Shaping a nanobody against TsaE

The target is TsaE, a tRNA threonylcarbamoyladenosine biosynthesis protein from bacterial candidate phyla. Its site combines a helix with neighboring loops.

Target sequence, possibly one domain of the protein: MIPDFTMKRKTKNARETKALAKQILKNHPKHKIWLLYGDLGAGKTTFVKGLGRALGLRESQIKSPTFTFVVEFEPLIHYDLYRLDALDDLTLELLNEHLATGKRVVIEWPEKIERHLTLPHLKIRFSHEGGDQRSIEIS

Starting nanobody sequence: QVQLQESGGGLVQPGGSLRLSCAASGSISSFLNVGWYRQPPGKQREWVATIFRRGSTMYADSVKGRFAISRDNAKNTVYLQMNDLKPEDTAVYYCNANSSSSNSWGQGTQVTVSS

In silico complex, binder last:
């Protein structure tokens, strides 16, 4: 019997969304792989800025790599798979090389790769709640 | 359609050793990674160890220094050597292989560590 575990949080603005990333990092230090789900503008990239700052990056360095699919920093590898039409062998090989390093990997728009990912990971779902408010589920 | 078959489980006393095997029906050199997972009684399946296509390995903290994952490409088999076994290592152990086309699981092999 496998328990169904979900943690839910609400944030009022971008600052709180960034702060939540730091809290999750502290509470789940062994989960190196974070999958970020949600529509455009739901707070995923804001969240990654908070994560990156907690890991020692400047926020200005962090923008979603929509055209290149991936950007690598020393403490963090950031994927954005929004523009990926079909998953190919090259993308999967690169992902697995990154996973093999043990570095932290955060993936926006992970739907196409999730069935290939059996290593421990967090799933983080972002929803709009009106205005700057967001609902964020962690499982 | 790659099939995986685990073997080598059994009953062992604390401090003992076992070697698990995961035999694949096709070439393991084509997999992106192969890993061992375990499901303790009444708990969720948890990751144990992974070997990546280029040979690097990763381990869960609970097994580091006691377990070693390895492979023999000629035999299409991945191994988990388990040393200094503890009661908390009791679980059904599963092999998993990821490729570009599939994510395959074996049926599992029972390991019981009890005095």
């Amino acid at each position: 019997m496998i328990p169904d575990f979900t943690m839910k949080r609400k944030t009022k603005n971008a600052r709180e969304t960034k702060a939540l990333a730091k809290q999750i990092l502290k509470n789940h230090p062994k989960h190196k792989i974070w999958l970020l789900y949600g529509d455009l503008g739901a707070g995923k990239t804001t969240f990654v800025k908070g994560l990156g700052r907690a890991l020692g990056l400047r926020e200005s360095q962090i923008k979603s790599p929509t055209f290149t699919f991936v950007v690598e920093f020393e403490p963090l590898i950031h994927y954005d798979l929004y523009r990926l039409d079909a998953l190919d062998d090259l993308t999967l090989e690169l992902l697995n090389e990154h996973l093999a390093t043990g570095k932290r990997v955060v993936i926006e728009w992970p739907e196409k790769i999730e069935r290939h990912l059996t290593l421990p990971h967090l799933k983080i779902r972002f929803s709009h709640e009106g205005g700057d408010q967001r609902s964020i589920e962690i499982s | 359609q790659v099939q995986l078959q685990e073997s080598g489980g059994g009953l062992v006393q604390p401090g003992g050793s076992l070697r698990l095997s995961c035999a694949a029906s096709g070439s393991i050199s084509s997999f992106l990674n192969v890993g061992w997972y375990r499901q303790p009684p009444g708990k969720q399946r948890e990751w144990v160890a992974t070997i990546f296509r280029r040979g690097s390995t990763m381990y869960a903290d609970s097994v580091k220094g006691r377990f070693a994952i390895s492979r023999d490409n000629a035999k299409n088999t991945v191994y988990l050597q388990m040393n200094d076994l503890k009661p908390e290592d009791t679980a059904v152990y599963y092999c998993n292989a990821n490729s570009s086309s599939s994510n395959s699981w074996g049926q599992g092999t029972q390991v019981t560590v009890s005095s």

Residues are numbered sequentially along each chain, and CDR1 to CDR3 are the nanobody's binding loops. Every structure and change in binding here comes from computation, not measurement.

1. Problem: In the binder's CDR3, Asn98 hydrogen-bonds to target Thr118. What does swapping asparagine 98 to leucine do to binding? Solution: Predicted binding strengthens, and this candidate becomes the running best. Leu98 trades the bond for contact with target His116. Covering that ring apparently outweighs the losses, which include binder Phe52's contact with target Leu119.

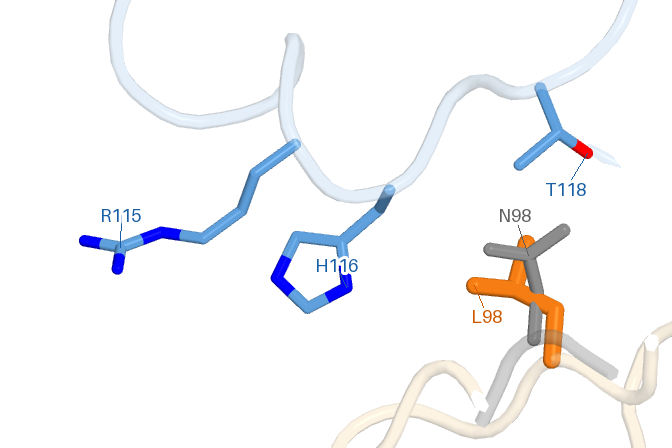
Asparagine 98 (gray) to leucine (orange), with target Arg115, His116 and Thr118 in blue. Only one of the repeated predictions is pictured each time, with dashes for its possible hydrogen bonds; the text follows the consensus of the predictions, so the two can differ.

2. Problem: Binder Asn33, in CDR1, hydrogen-bonds to target Asn96, while CDR3's Ser99 grazes target His116. Does binding rise after swapping asparagine 33 to leucine and serine 99 to glutamine? Solution: No, it is predicted to fall sharply. Leu33 only brushes target Asn96, Gln99 finds no lasting partner, and binder Leu98 leaves His116. The lost hydrogen bond may matter, but the swaps' effects cannot be separated.

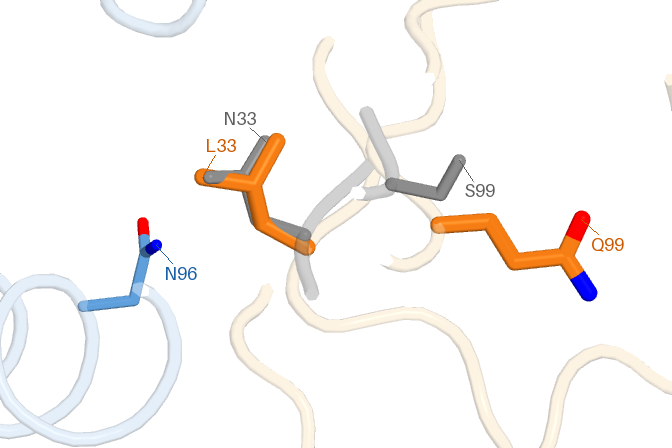
Asparagine 33 to leucine and serine 99 to glutamine, with target Asn96.

3. Problem: Which way, if any, does binding move on swapping only asparagine 33 to serine, replacing target Asn96's hydrogen-bond partner? Solution: Downward, in the prediction. Ser33 hardly reaches that residue. Serine is polar but probably too short to keep the bond.

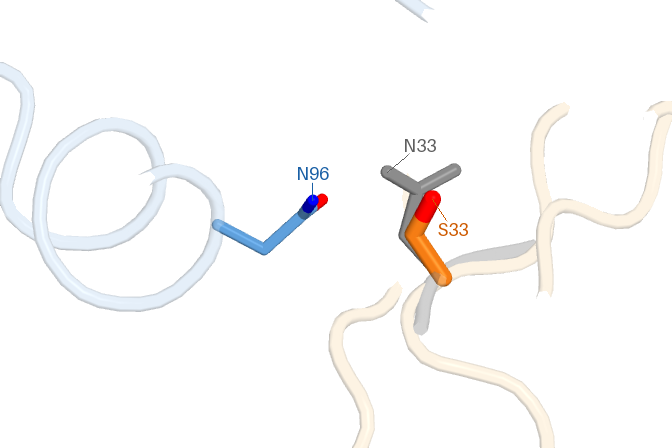
Asparagine 33 to serine, with target Asn96.

4. Problem: Binder Phe52, in CDR2, rests against target Asn96, Leu99 and Ala100. Does phenylalanine 52 to proline make a stronger or weaker candidate? Solution: Much weaker, the model suggests. No reliable bound arrangement emerges. Proline removes the aromatic ring and constrains the backbone, either of which could spoil the fit.

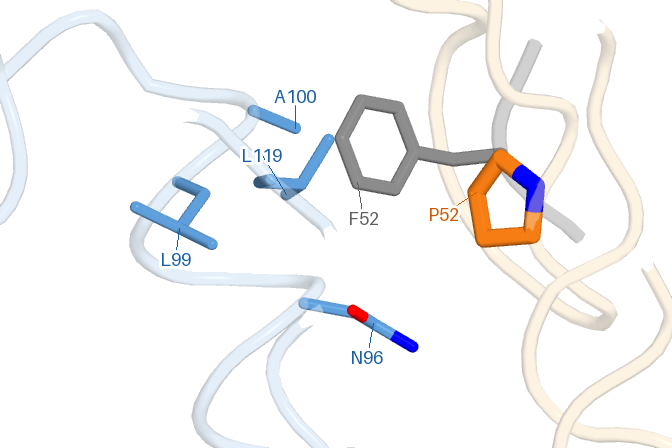
Phenylalanine 52 to proline, with target Asn96, Leu99, Ala100 and Leu119.

5. Problem: CDR2's Met58 touches target Ala100. What consequence does swapping methionine 58 to tyrosine have? Solution: Computed binding becomes far weaker. The nanobody cannot be placed with confidence, so crowding by the rigid ring is only a guess.

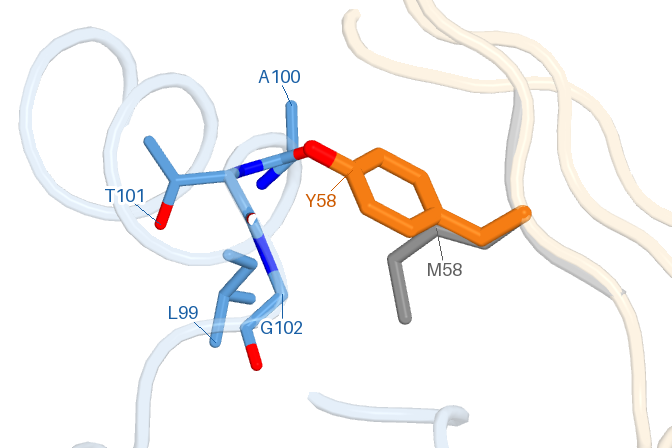
Methionine 58 to tyrosine, overlaid on the earlier design's pose, with target Leu99, Ala100, Thr101 and Gly102.

6. Problem: Does binding rise after swapping phenylalanine 52 to leucine, replacing the ring against target Asn96, Leu99 and Ala100? Solution: No, predicted binding drops steeply. Leu52 touches target Asn96 and Glu97 but misses Leu99 and Ala100, and binder Arg54 loses its salt bridge to Glu97. Being hydrophobic seems insufficient without the ring's reach.

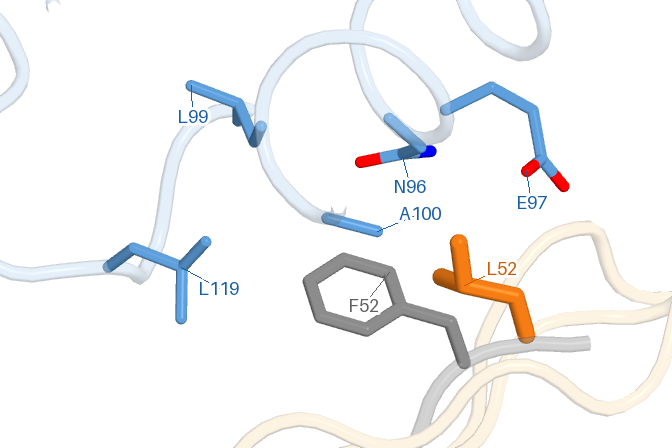
Phenylalanine 52 to leucine, with target Asn96, Glu97, Leu99 and Ala100.

7. Problem: Binder Asn33 hydrogen-bonds to target Asn96. In what direction, if any, does asparagine 33 to phenylalanine move binding? Solution: Far downward, as modelled. Phe33 lies against target Asn96, which gains a backbone hydrogen bond with binder Leu32, while binder Thr50 and Phe52 reach target Leu119. These gains apparently cannot replace the original amide's bond.

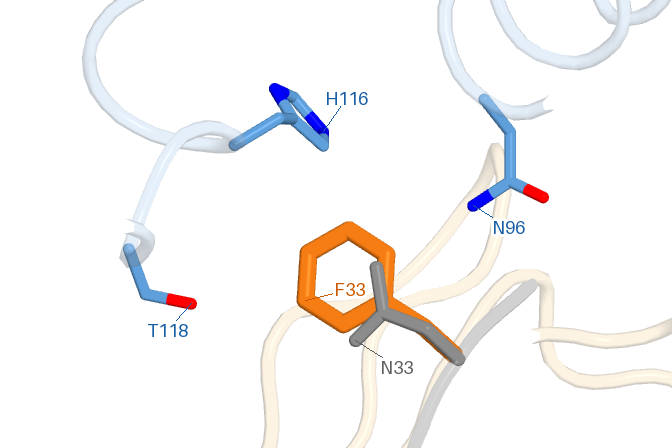
Asparagine 33 to phenylalanine, with target Asn96, His116 and Thr118.

8. Problem: Binder Leu98 leans on target His116. Is the leucine 98 to alanine candidate stronger or weaker? Solution: Weaker, by prediction. Ala98 holds no steady contact with the target. Its methyl group is probably too short to reach His116, and contacts gained elsewhere do not compensate.

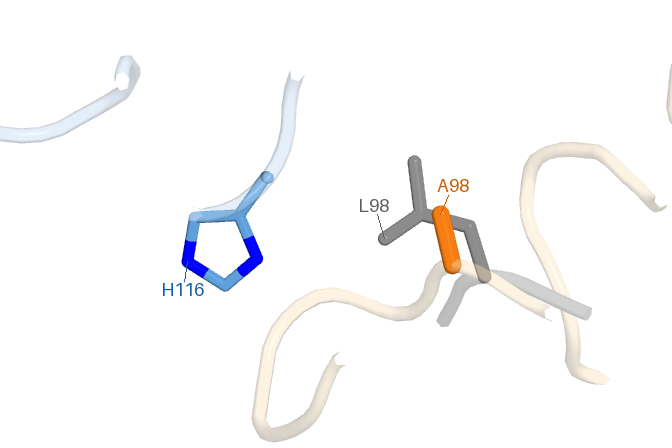
Leucine 98 to alanine, with target His116.

9. Problem: Binder Phe52 covers target Asn96, Leu99 and Ala100. How does swapping phenylalanine 52 to isoleucine affect binding? Solution: Predicted binding weakens. Like leucine, Ile52 meets target Asn96 and Glu97, again suggesting that the ring's reach matters. The contacts do not clearly explain why isoleucine costs less.

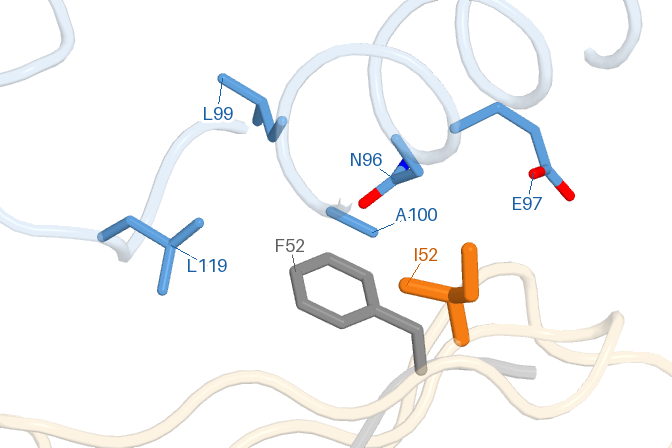
Phenylalanine 52 to isoleucine, with target Asn96, Glu97, Leu99 and Ala100.

10. Problem: Binder Met58 sits against target Ala100. Does binding rise after swapping methionine 58 to leucine? Solution: Yes, it rises in the model, and Leu58 joins Leu98 in the running best. The new side chain settles against target Gly102. A compact hydrophobic group may fit better beside these small residues at the helix's end.

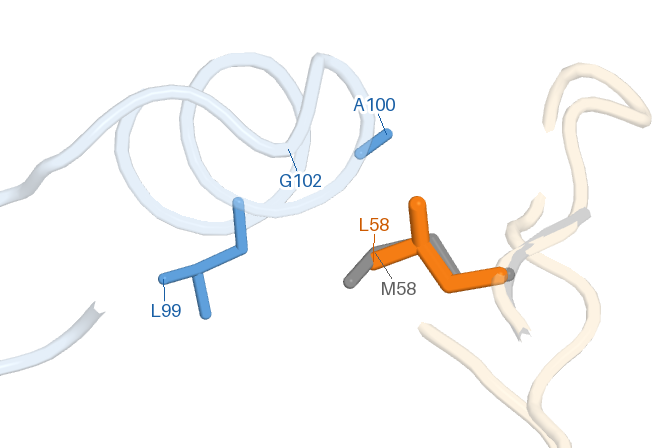
Methionine 58 to leucine, with target Leu99, Ala100 and Gly102.

11. Problem: CDR3's Ser100 hydrogen-bonds to target Asp89 and has a backbone bond with target His116. Which way, if any, does serine 100 to leucine move binding? Solution: Predicted binding roughly stays put, so the swap is not kept. Leu100 retains the backbone bond and contacts target Leu87, Asp88, Asp89 and Leu92. The added packing may simply offset the lost side-chain bond.

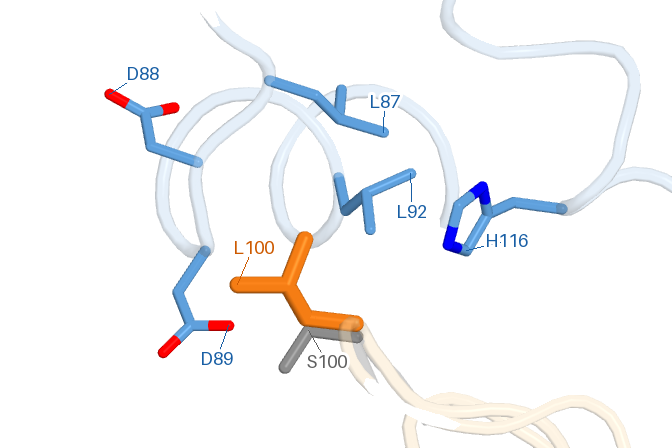
Serine 100 to leucine, with target Leu87, Asp88, Asp89, Leu92 and His116.

12. Problem: CDR1's Leu32 lies along target Leu92, Glu93 and Asn96. Does leucine 32 to tyrosine give a stronger or weaker candidate? Solution: Neither; it is predicted to be about equivalent, and the running best stands. Tyr32 keeps those contacts and hydrogen-bonds to target Asp89, perhaps gaining only enough to pay for displacing water.

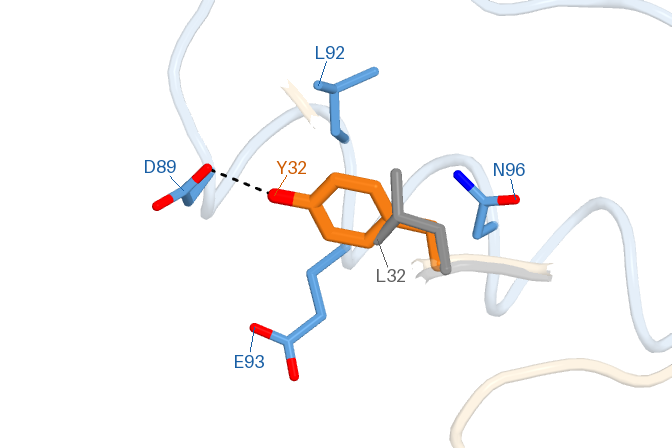
Leucine 32 to tyrosine, with target Asp89, Leu92, Glu93 and Asn96.

13. Problem: Binder Phe52 now contacts target Asn96, Leu99, Ala100 and Leu119, while binder Ser99 skims target His116. What follows from swapping phenylalanine 52 to aspartate and serine 99 to asparagine? Solution: Modelled binding becomes much weaker, with no trustworthy placement of the nanobody. A charge facing a hydrophobic patch is a plausible cause, though neither swap is tested alone.

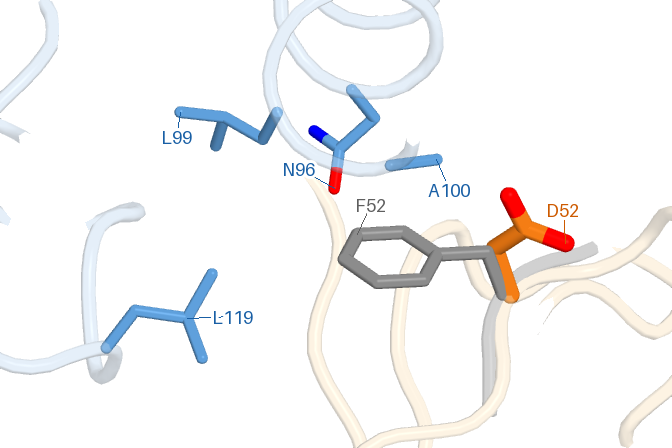
Phenylalanine 52 to aspartate, overlaid on the earlier design's pose, with target Asn96, Leu99, Ala100 and Leu119.

14. Problem: Binder Leu58 rests on target Gly102. Does binding rise after swapping leucine 58 to glutamate? Solution: No, it is expected to fall. Glu58 only grazes target Ala100, Thr101 and Gly102, and binder Ser100 loses its backbone bond with target His116. This uncharged patch probably offers a carboxylate little.

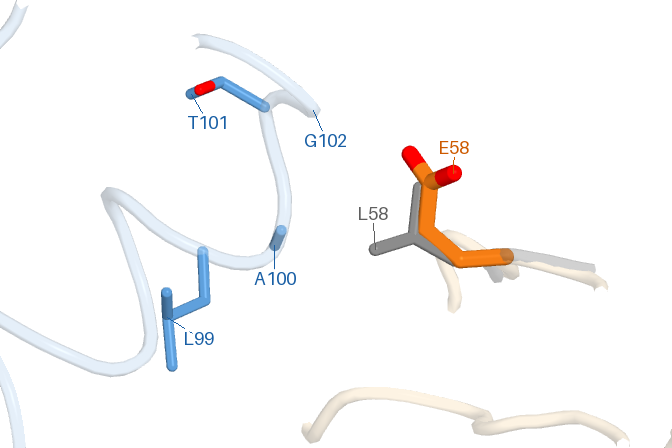
Leucine 58 to glutamate, with target Leu99, Ala100, Thr101 and Gly102.

15. Problem: Binder Leu98 contacts target His116. In what direction, if any, does leucine 98 to aspartate move binding? Solution: Computed binding stays about level, and Leu98 remains. Asp98 both touches and hydrogen-bonds to His116. Engaging that histidine seems to matter more than being hydrophobic.

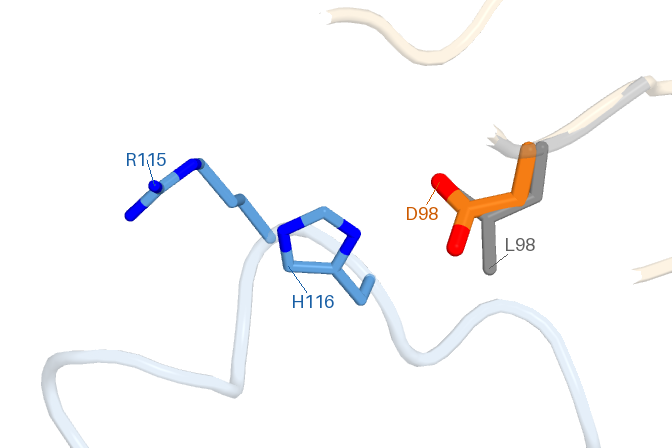
Leucine 98 to aspartate, with target Arg115 and His116.

16. Problem: Binder Leu32 touches target Leu92, Glu93 and Asn96, while binder Ser100 bonds with target Asp89 and His116. Is a candidate combining leucine 32 to tyrosine and serine 100 to leucine stronger or weaker? Solution: Stronger, by prediction, and both swaps are kept. Tyr32 retains the old contacts and hydrogen-bonds to Asp89. Leu100 keeps the backbone bond to His116 and nestles against target Leu87, Asp88 and Leu92. Neither swap helps alone, so tyrosine plausibly takes over the Asp89 bond that serine gives up, making leucine's packing a net gain.

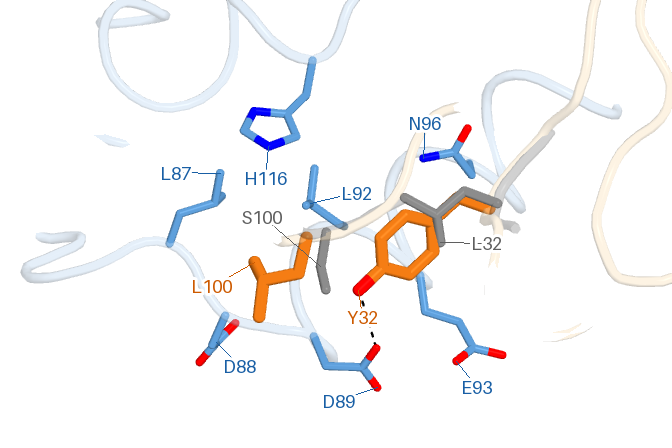
Leucine 32 to tyrosine and serine 100 to leucine, with target Leu87, Asp88, Asp89, Leu92, Glu93, Asn96 and His116.

The overall best carries Tyr32, Leu58, Leu98 and Leu100. It is predicted to bind far better than the starting nanobody, with a confidently modelled interface.

Final sequence: QVQLQESGGGLVQPGGSLRLSCAASGSISSFYNVGWYRQPPGKQREWVATIFRRGSTLYADSVKGRFAISRDNAKNTVYLQMNDLKPEDTAVYYCNALSLSSNSWGQGTQVTVSS

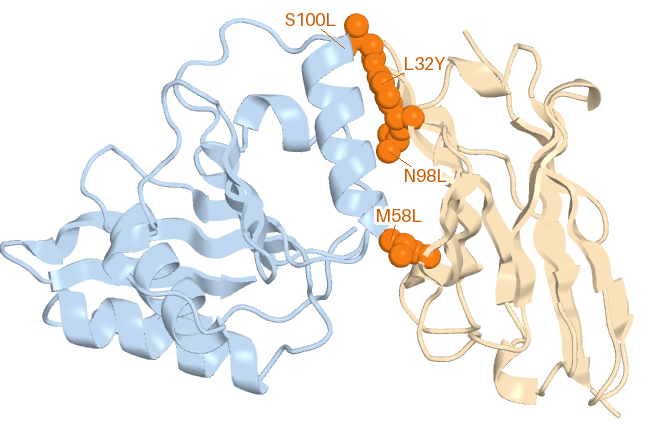
The final complex, with the target pale blue, the binder pale orange and the changed side chains as orange spheres.

So what does TsaE want from a binder? Along the target helix, the predictions favor phenylalanine at binder position 52 to cover target Leu99 and Ala100, asparagine at 33 to hydrogen-bond with target Asn96, and a compact hydrophobic leucine at 58. Position 98 does best with a side chain that engages target His116, whether leucine or aspartate. Tyrosine at 32 and leucine at 100 are favored as a pair, adding packing while leaving target Asp89 a hydrogen-bond partner.

Untested positions also support the modelled interface. The binder's framework Tyr37 hydrogen-bonds to target Thr118, and its Trp47 covers target Leu119 and Pro120. Binder Arg53, Arg54 and Asp61 form salt bridges with target Glu93, Glu97 and Lys30, respectively.

The predictions disfavor removing the ring at binder position 52, putting a shorter or nonpolar side chain at 33, using tyrosine or glutamate at 58, and trimming 98 to alanine.